Reading a nanobody interface on a Knr4/Smi1-like protein

A phenylalanine on one helix offers a flat, greasy ring to an approaching binder, at a site otherwise rich in acidic residues and tyrosines. The target is a Knr4/Smi1-like domain-containing protein from Paenibacillus, possibly just one domain of it, and the binder is a nanobody. Nothing here is measured: every structure and every effect on binding is a model's prediction.

Target sequence: MEVTNVHIAALEKALNVKFPSKYSEEMEYISKKISSGNKLVLNNGEDSISIKRVLDMDCEKEESIFQVYTEFRDLMKDGSIPIVNAGYDDYICLYFIDRKLPPKVILWCYERSFESIDYAIFPLAETFEEFIDRIEQVDV

Starting nanobody: QVQLQESGGGLVQAGGSLRLSCVASGRIDDSYPMVWFRQAPGKERKFVAAITSRGTGYAESVKGRFTISRDNAKNTVHLQMNSLKPEDTAVYYCHSRNRETRESYWGKGTQVTVSS

Computed backbone of the complex, before any changes:
């Protein structure tokens, strides 16, 4: 069932995109795990990418999806919506090649974007569901 | 805390030059990216140029005409703007961001007006 979350509805209207159907459920779960002290990573073969903070869905919050998007949109590839901070100024983004289709998932690196937008982008997953399935807790 | 203050804006004829300065107060080192953005009336803010520890980058529209440089002794970043066009008219903002806290610091901007 599509979530009737008022914040997601507002984001979809403001950004002209449709978020994955289980987006708020999945990301709220991940955010709760992080706030409880768990360290999470995205398994990316030999390397892993930190999942440091889930961006808030409420457009009014600092460091929210909307706030980060509006601050950096000129340096991101069109169709990129930041959803997770991966440490420092690197963000995991939903990437909508076609706004009528489900997004891919990419990593966007702020400082690399000064050279060119394409240099700043790294493919992570072909679907949001694949991205979620590859998130792991780090044992210490 | 970092505070940024721009100066050097003004009115200039097309084809002319201006040199903008951005002075940072507080602790600054080479690891802080220093970035110029500009915003024309009724338009979105756009990237202009950046200087980092790895080098410089420029928006395509200013490449070859604008040069960013850093004077670490004075905690200052400069934007040399040559061959100015009416399309360069905007408020120019200096920007930096703390890598660890992700706090953004913006200057109040300096107006550049290029007349034909």
């Amino acid at each position: 069932m599509e979530v009737t979350n008022v914040h997601i509805a507002a984001l979809e209207k403001a950004l002209n995109v449709k978020f994955p159907s289980k987006y708020s459920e999945e990301m709220e779960y991940i955010s709760k795990k992080i706030s409880s002290g768990n360290k999470l990573v995205l398994n990316n073969g030999e390397d892993s990418i930190s999942i440091k903070r889930v961006l808030d869905m409420d457009c009014e919050k600092e460091e929210s999806i909307f706030q980060v998007y509006t601050e950096f949109r000129d340096l991101m590839k069109d169709g990129s919506i930041p959803i997770v901070n991966a440490g420092y100024d690197d963000y995991i983004c939903l990437y909508f090649i076609d706004r009528k289709l489900p997004p891919k998932v990419i990593l966007w690196c702020y400082e690399r974007s000064f050279e060119s937008i394409d240099y700043a982008i790294f493919p992570l997953a072909e679907t949001f569901e694949e991205f979620i399935d590859r998130i792991e807790q780090v044992d210490v | 805390q970092v505070q940024l203050q721009e100066s050097g804006g003004g009115l200039v004829q097309a084809g002319g030059s201006l040199r903008l300065s951005c002075v940072a107060s507080g602790r600054i080192d080479d690891s802080y990216p220093m970035v110029w953005f500009r915003q024309a009336p009724g338009k979105e803010r756009k990237f202009v140029a950046a200087i980092t520890s790895r080098g410089t980058g420029y928006a395509e529209s200013v490449k070859g005409r604008f040069t960013i440089s850093r004077d670490n002794a004075k905690n200052t970043v400069h934007l040399q703007m040559n061959s100015l066009k009416p399309e360069d008219t905007a408020v120019y903002y200096c920007h930096s961001r703390n890598r660890e806290t992700r706090e953004s610091y913006w200057g109040k901007g300096t107006q550049v007006t290029v007349s034909s």

Residues are numbered sequentially along each chain, not by an antibody scheme. The phenylalanine is the target's F114, and the nanobody initially surrounds it with P33, V35, F47, A50 and T52. The nanobody's CDR3 loop faces the target's E63, E71, Y88 and D89. Each variant is compared with the parent sequence, meaning the best design up to that point. All substitutions are in the nanobody.

1. Q: What does V35I do in CDR1? A: It is predicted to weaken binding. V35 rests against the target's F114, and isoleucine keeps that hydrocarbon character while adding a carbon. The model cannot place the variant reliably, so crowding beside the ring is only a plausible explanation. The parent sequence stays.

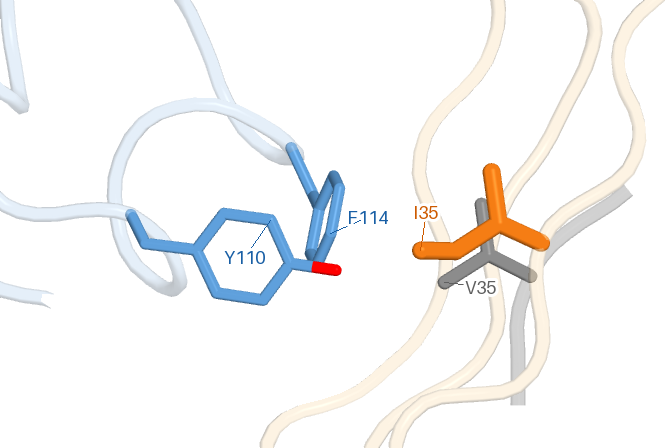
V35I near the target's Y110 and F114, with the old side chain gray, the new one orange and target residues blue. Throughout, dashed lines are the polar contacts of just the one model drawn; some don't hold up in repeat predictions, and the text doesn't count them.

2. Q: How does A50W+R99H+R102Y fare? A: Predicted binding is far weaker, and the variant is dropped. In the parent sequence, A50 of CDR2 touches the target's F114, while R99 and R102 of CDR3 form salt bridges with its E111 and E63. Tryptophan may be too bulky for an alanine's space, and both salt-bridging charges are gone. With no dependable structure, these effects cannot be separated.

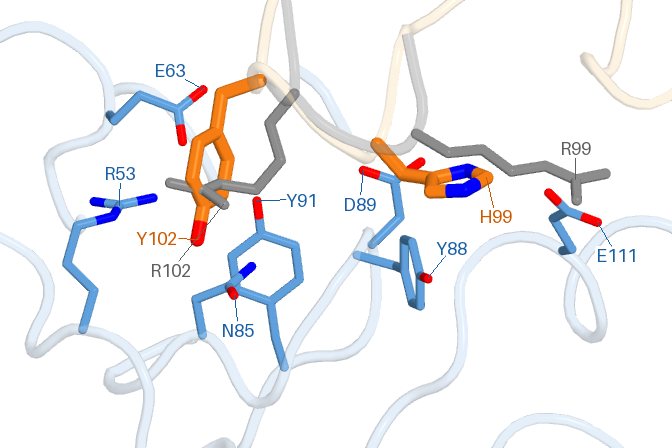
R102Y and R99H laid onto the parent's pose, with target residues including E63, Y88 and E111.

3. Q: What about T52S+Y58I+R102K? A: It ranks worse and is set aside. In CDR2, serine lacks the methyl group of T52, which lies against the target's F114, and isoleucine replaces a tyrosine that only grazes that ring. Lysine keeps position 102 positive, near both the target's E63 and its similarly charged R53. The variant's placement is uncertain, leaving the cause open.

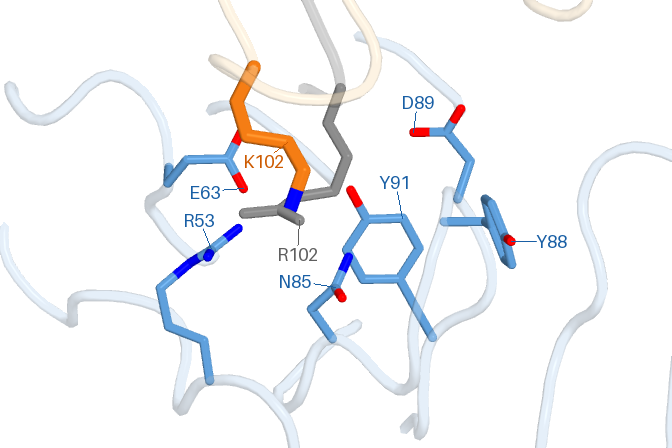
R102K with the target's R53, E63, Y88 and D89.

4. Q: Where does R54W+Y58W+R99V land? A: It is far less likely to bind, by the model, so the parent sequence stands. Replacing R54 removes a positive charge close to the target's R112, which could help. But CDR2 now carries large tryptophans, and valine at 99 cannot form a salt bridge with the target's E111. No trustworthy pose emerges to show which matters.

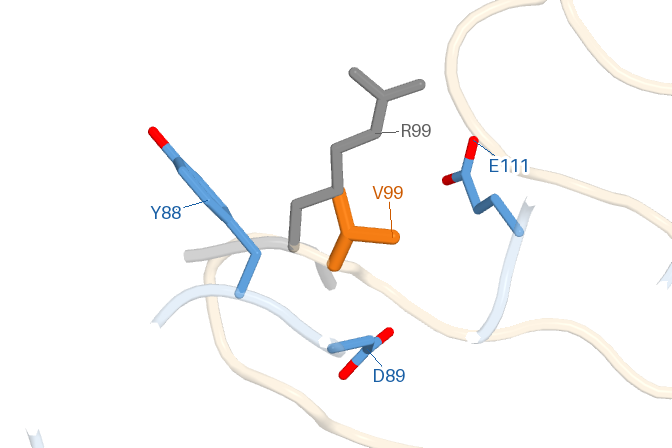
R99V beside the target's Y88, D89 and E111.

5. Q: What happens with R102H? A: It is predicted to bind far more tightly, and becomes the parent sequence. R102 has a salt bridge with the target's E63 but sits close to its positive R53. Histidine still lies against E63 and Y88, and makes hydrogen bonds to D89 and the backbone of Y88. The likely lesson is that a compact, mostly neutral ring suits this spot by avoiding repulsion while adding well-aimed polar contacts.

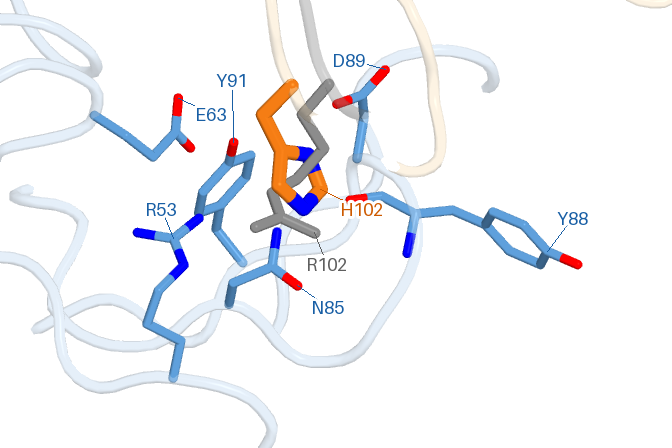
R102H among the target's R53, E63, Y88 and D89.

6. Q: How does H95F+R99Y+H102E compare? A: It ranks far worse and is not kept. Phenylalanine cannot reproduce the hydrogen bond from H95 of CDR3 to the target's E71. Tyrosine changes the side chain resting on the target's Y88, and glutamate at 102 would bring negative charge toward E63 and D89. Any of these could hurt, though the model offers no reliable complex to check.

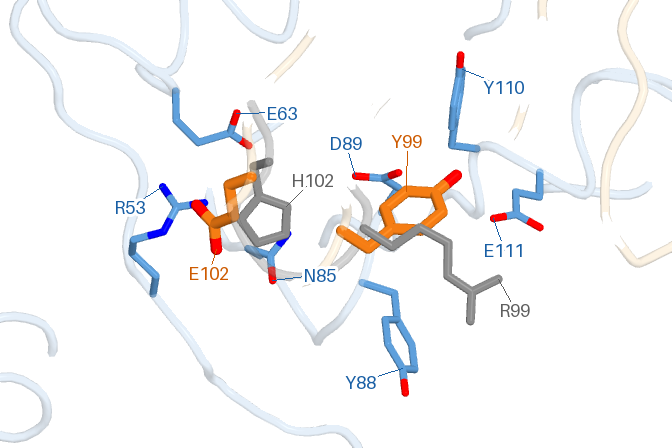
H102E and R99Y laid onto the parent's pose, near the target's E63, Y88, D89 and E111.

7. Q: What follows from R54A+G57D+R97S? A: Predicted binding is much weaker, and the parent sequence is retained. R54 and G57 of CDR2 only brush the target. R97 of CDR3, however, forms salt bridges with the target's E63, E71 and D89, lies against F72 and hydrogen-bonds to Y91. Short, neutral serine is unlikely to cover those roles. That makes R97S the main suspect, although it is not tested alone and the pose is unresolved.

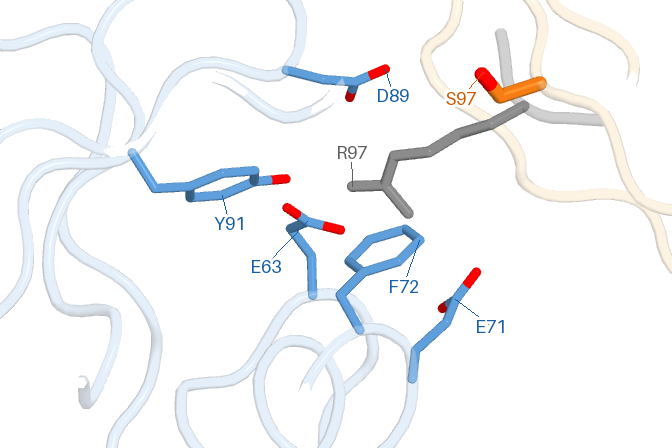
R97S laid onto the parent's pose, with the target's E63, E71, F72, D89 and Y91.

8. Q: And T52N+R97Q+R99P? A: This variant is predicted to bind far more weakly and is discarded. Glutamine offers reach and hydrogen bonding at 97, but no charge for the target's acidic cluster. Proline at 99 may constrain the loop beside the target's Y88, and asparagine makes position 52 more polar next to F114. Without a credible pose, all three remain candidates.

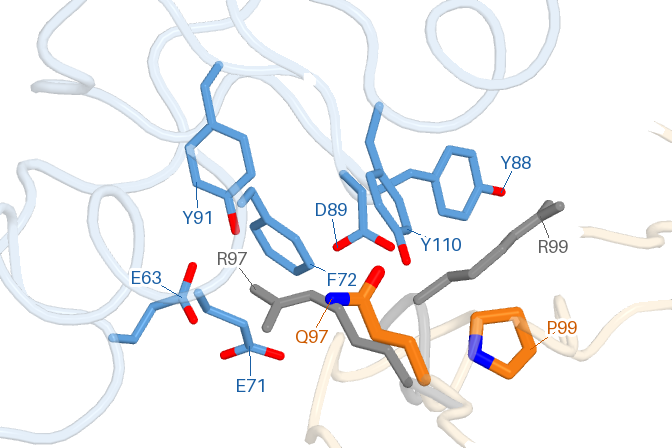
R97Q and R99P laid onto the parent's pose, near the target's E63, E71, Y88 and D89.

9. Q: What is the effect of Y58L+R97K+E100D? A: It is predicted to weaken binding, so the parent sequence continues. K97 keeps the salt bridge to the target's E63 and the contacts with F72, D89 and Y91, but loses the salt bridges to E71 and D89. Arginine's broad, forked tip probably serves several acids better than lysine's single amine. L58 still skims F114, while D100 in CDR3 loses a faint touch on Y88. New hydrogen bonds from H102 to the target's N85 and from W106 to its E71 apparently do not compensate.

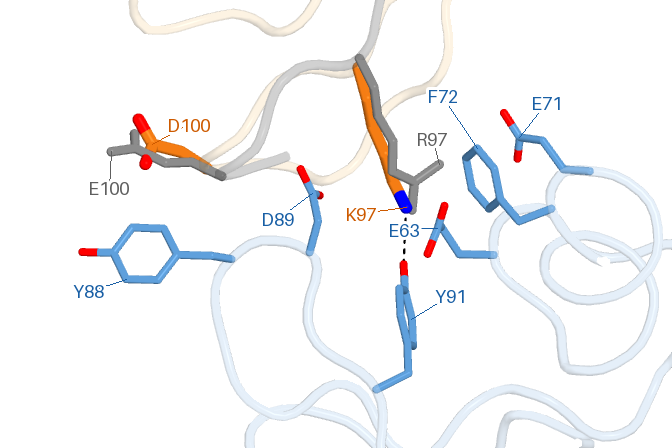
R97K and E100D with the target's E63, E71, Y88 and D89.

10. Q: How does the model judge P33V+S53A+Y58G? A: Predicted binding is stronger, and all three substitutions are carried forward. In CDR1, V33 retains proline's contact with the target's F114 and also reaches E111. Position 53 in CDR2 has no lasting contact either way, and 58 remains marginal at F114. The framework's R45 gains a hydrogen bond to the target's E71 backbone, while H102 loses its bond to D89. A better fit for valine is plausible, but the credit belongs to the set.

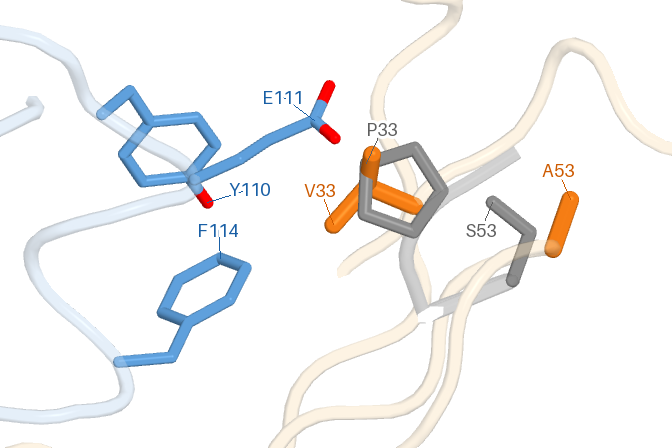
P33V and S53A with the target's Y110, E111 and F114.

11. Q: What does R99I do? A: It is less likely to bind, by the model, and the parent sequence is unchanged. Isoleucine preserves the contact with the target's Y88 but gives up arginine's salt bridge to E111. V33 picks up a contact with the target's Y110. In this setting, the lost charge pairing seems to outweigh that gain.

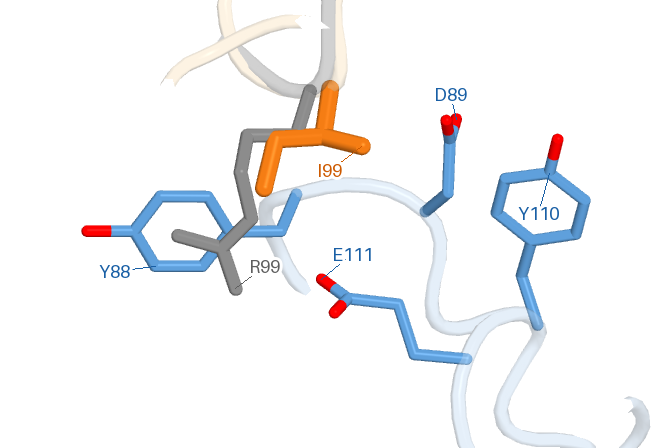
R99I near the target's Y88, D89, Y110 and E111.

12. Q: How does V33T+R97K+S104N turn out? A: It ranks far worse and goes no further. Threonine puts a hydroxyl where valine meets the target's E111 and F114. Lysine again replaces the arginine in the acidic cluster, and asparagine alters S104 of CDR3, which hydrogen-bonds to the target's E71. The model settles on no clear arrangement, so the loss cannot be assigned.

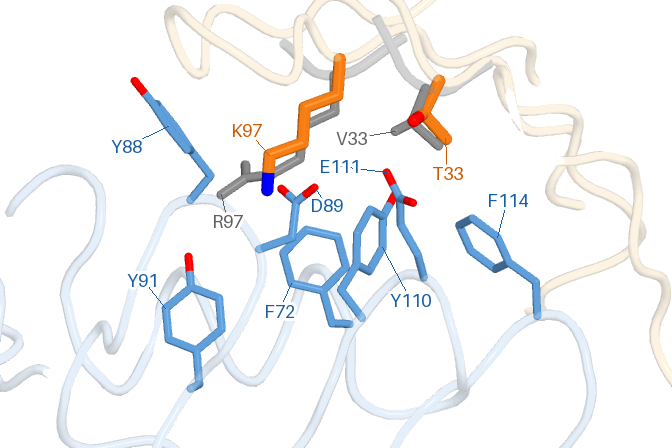
R97K and V33T with target residues including F72, D89, Y91 and F114.

13. Q: What comes of V33T+T101L+H102G? A: It is predicted to weaken binding greatly and is not adopted. The nanobody shifts on the target. T33 trades contact with the target's E111 and F114 for a hydrogen bond to D89, and V35 also leaves F114. G102 loses histidine's hold on E63 and Y88, while position 101 in CDR3 stays out of steady contact. New contacts appear, including a hydrogen bond from T52 to the target's E111, but loosening both ends of the site probably costs more.

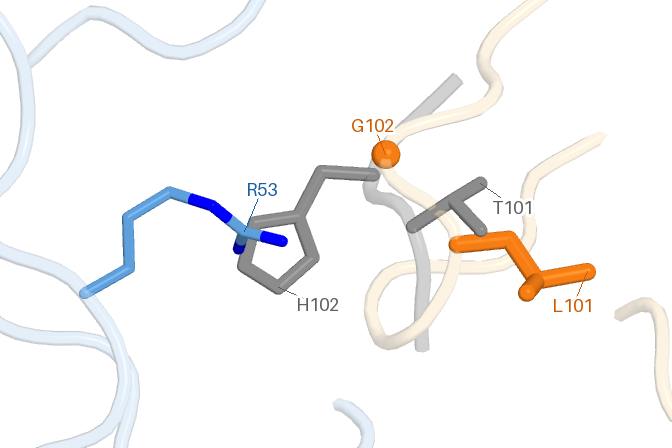
H102G and T101L with the target's R53, the old binder laid onto the new pose.

14. Q: What about V33I+A50S+G58L? A: Predicted binding is far weaker, and the parent sequence holds. All three positions border the target's F114. Isoleucine and leucine add bulk, while serine makes a small nonpolar contact polar. This would fit a snug, greasy pocket around the ring, but the variant's pose is too uncertain to confirm it.

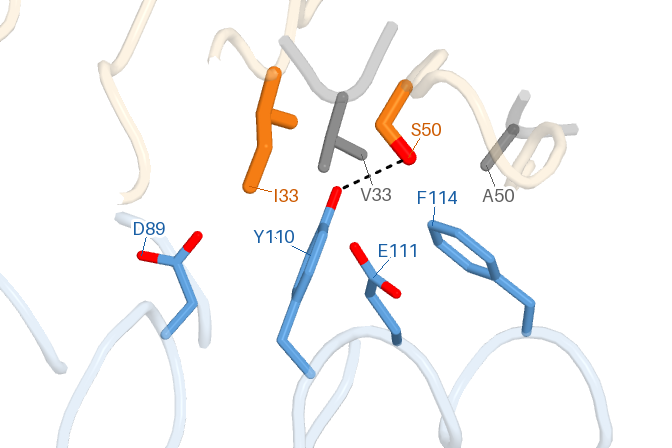
V33I and A50S near the target's Y110, E111 and F114.

15. Q: How does S31F+R99I+T101L fare? A: It is predicted to bind more tightly and replaces the parent sequence. In CDR1, F31 reaches the target's Y88, where serine had no stable contact. I99 lies against Y88, D89 and Y110, and V33 and R97 also meet Y110. L101 makes no persistent contact. The target's E111 loses its salt bridge with R99 but gains one with R54. V33 lets go of E111, V35 of F114, and R97 loses its salt bridge to E71. Since R99I alone ranks worse, its companions matter here, perhaps because F31 completes a hydrophobic patch around the tyrosines.

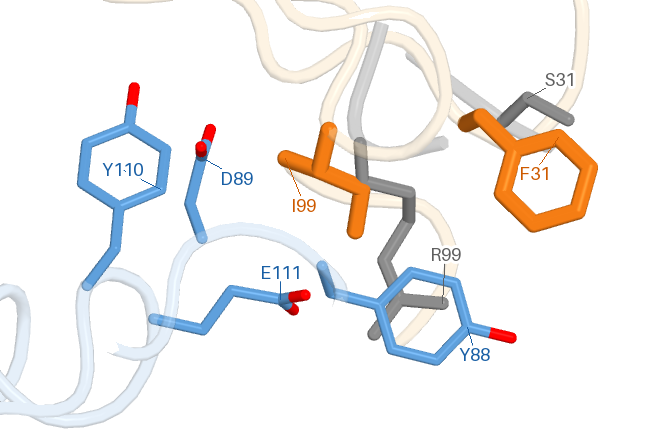
R99I and S31F with the target's Y88, D89, Y110 and E111.

This last variant is the best overall. It ranks far better than the start and has a confidently predicted interface, carrying S31F+P33V+S53A+Y58G+R99I+T101L+R102H.

Final nanobody: QVQLQESGGGLVQAGGSLRLSCVASGRIDDFYVMVWFRQAPGKERKFVAAITARGTGGAESVKGRFTISRDNAKNTVHLQMNSLKPEDTAVYYCHSRNIELHESYWGKGTQVTVSS

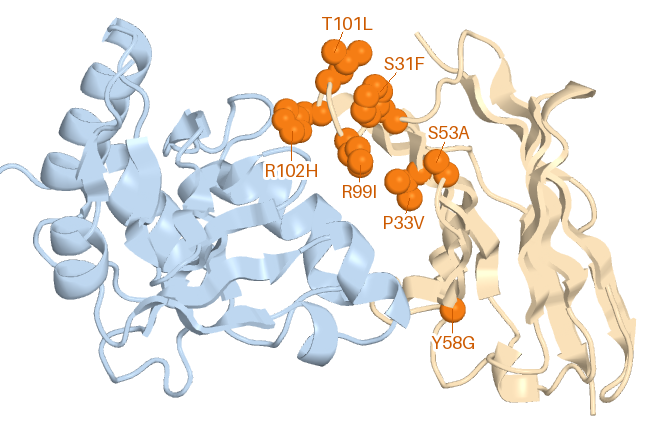
The final complex, with the target pale blue, the nanobody pale orange and side chains that differ from the start as orange spheres.

What does this target want from a binder? Around its F114, the predictions favor a close, mostly nonpolar fit from the nanobody's V33, F47, A50 and T52, with the backbone of G58 hydrogen-bonding to that of F114. Over the target's Y88 and Y110, they favor aromatic F31 and hydrophobic I99 in combination, with R54 pairing with the target's E111.

On the acidic side, they favor arginine at 97, reaching the target's E63 and D89, and histidine at 102, the clearest single gain. The nanobody's H95 and S104 supply hydrogen bonds to the target's E71. Its framework contributes too, with R45 bonding to the backbone of T70 and E71, and K46 pairing with D74.

The predictions disfavor isoleucine at 35, isoleucine at 99 without accompanying changes, and a return to arginine at 102 beside the target's R53. Replacing R97, or adding bulk or polarity around the target's F114, also looks best avoided, though that evidence comes mostly from combined substitutions.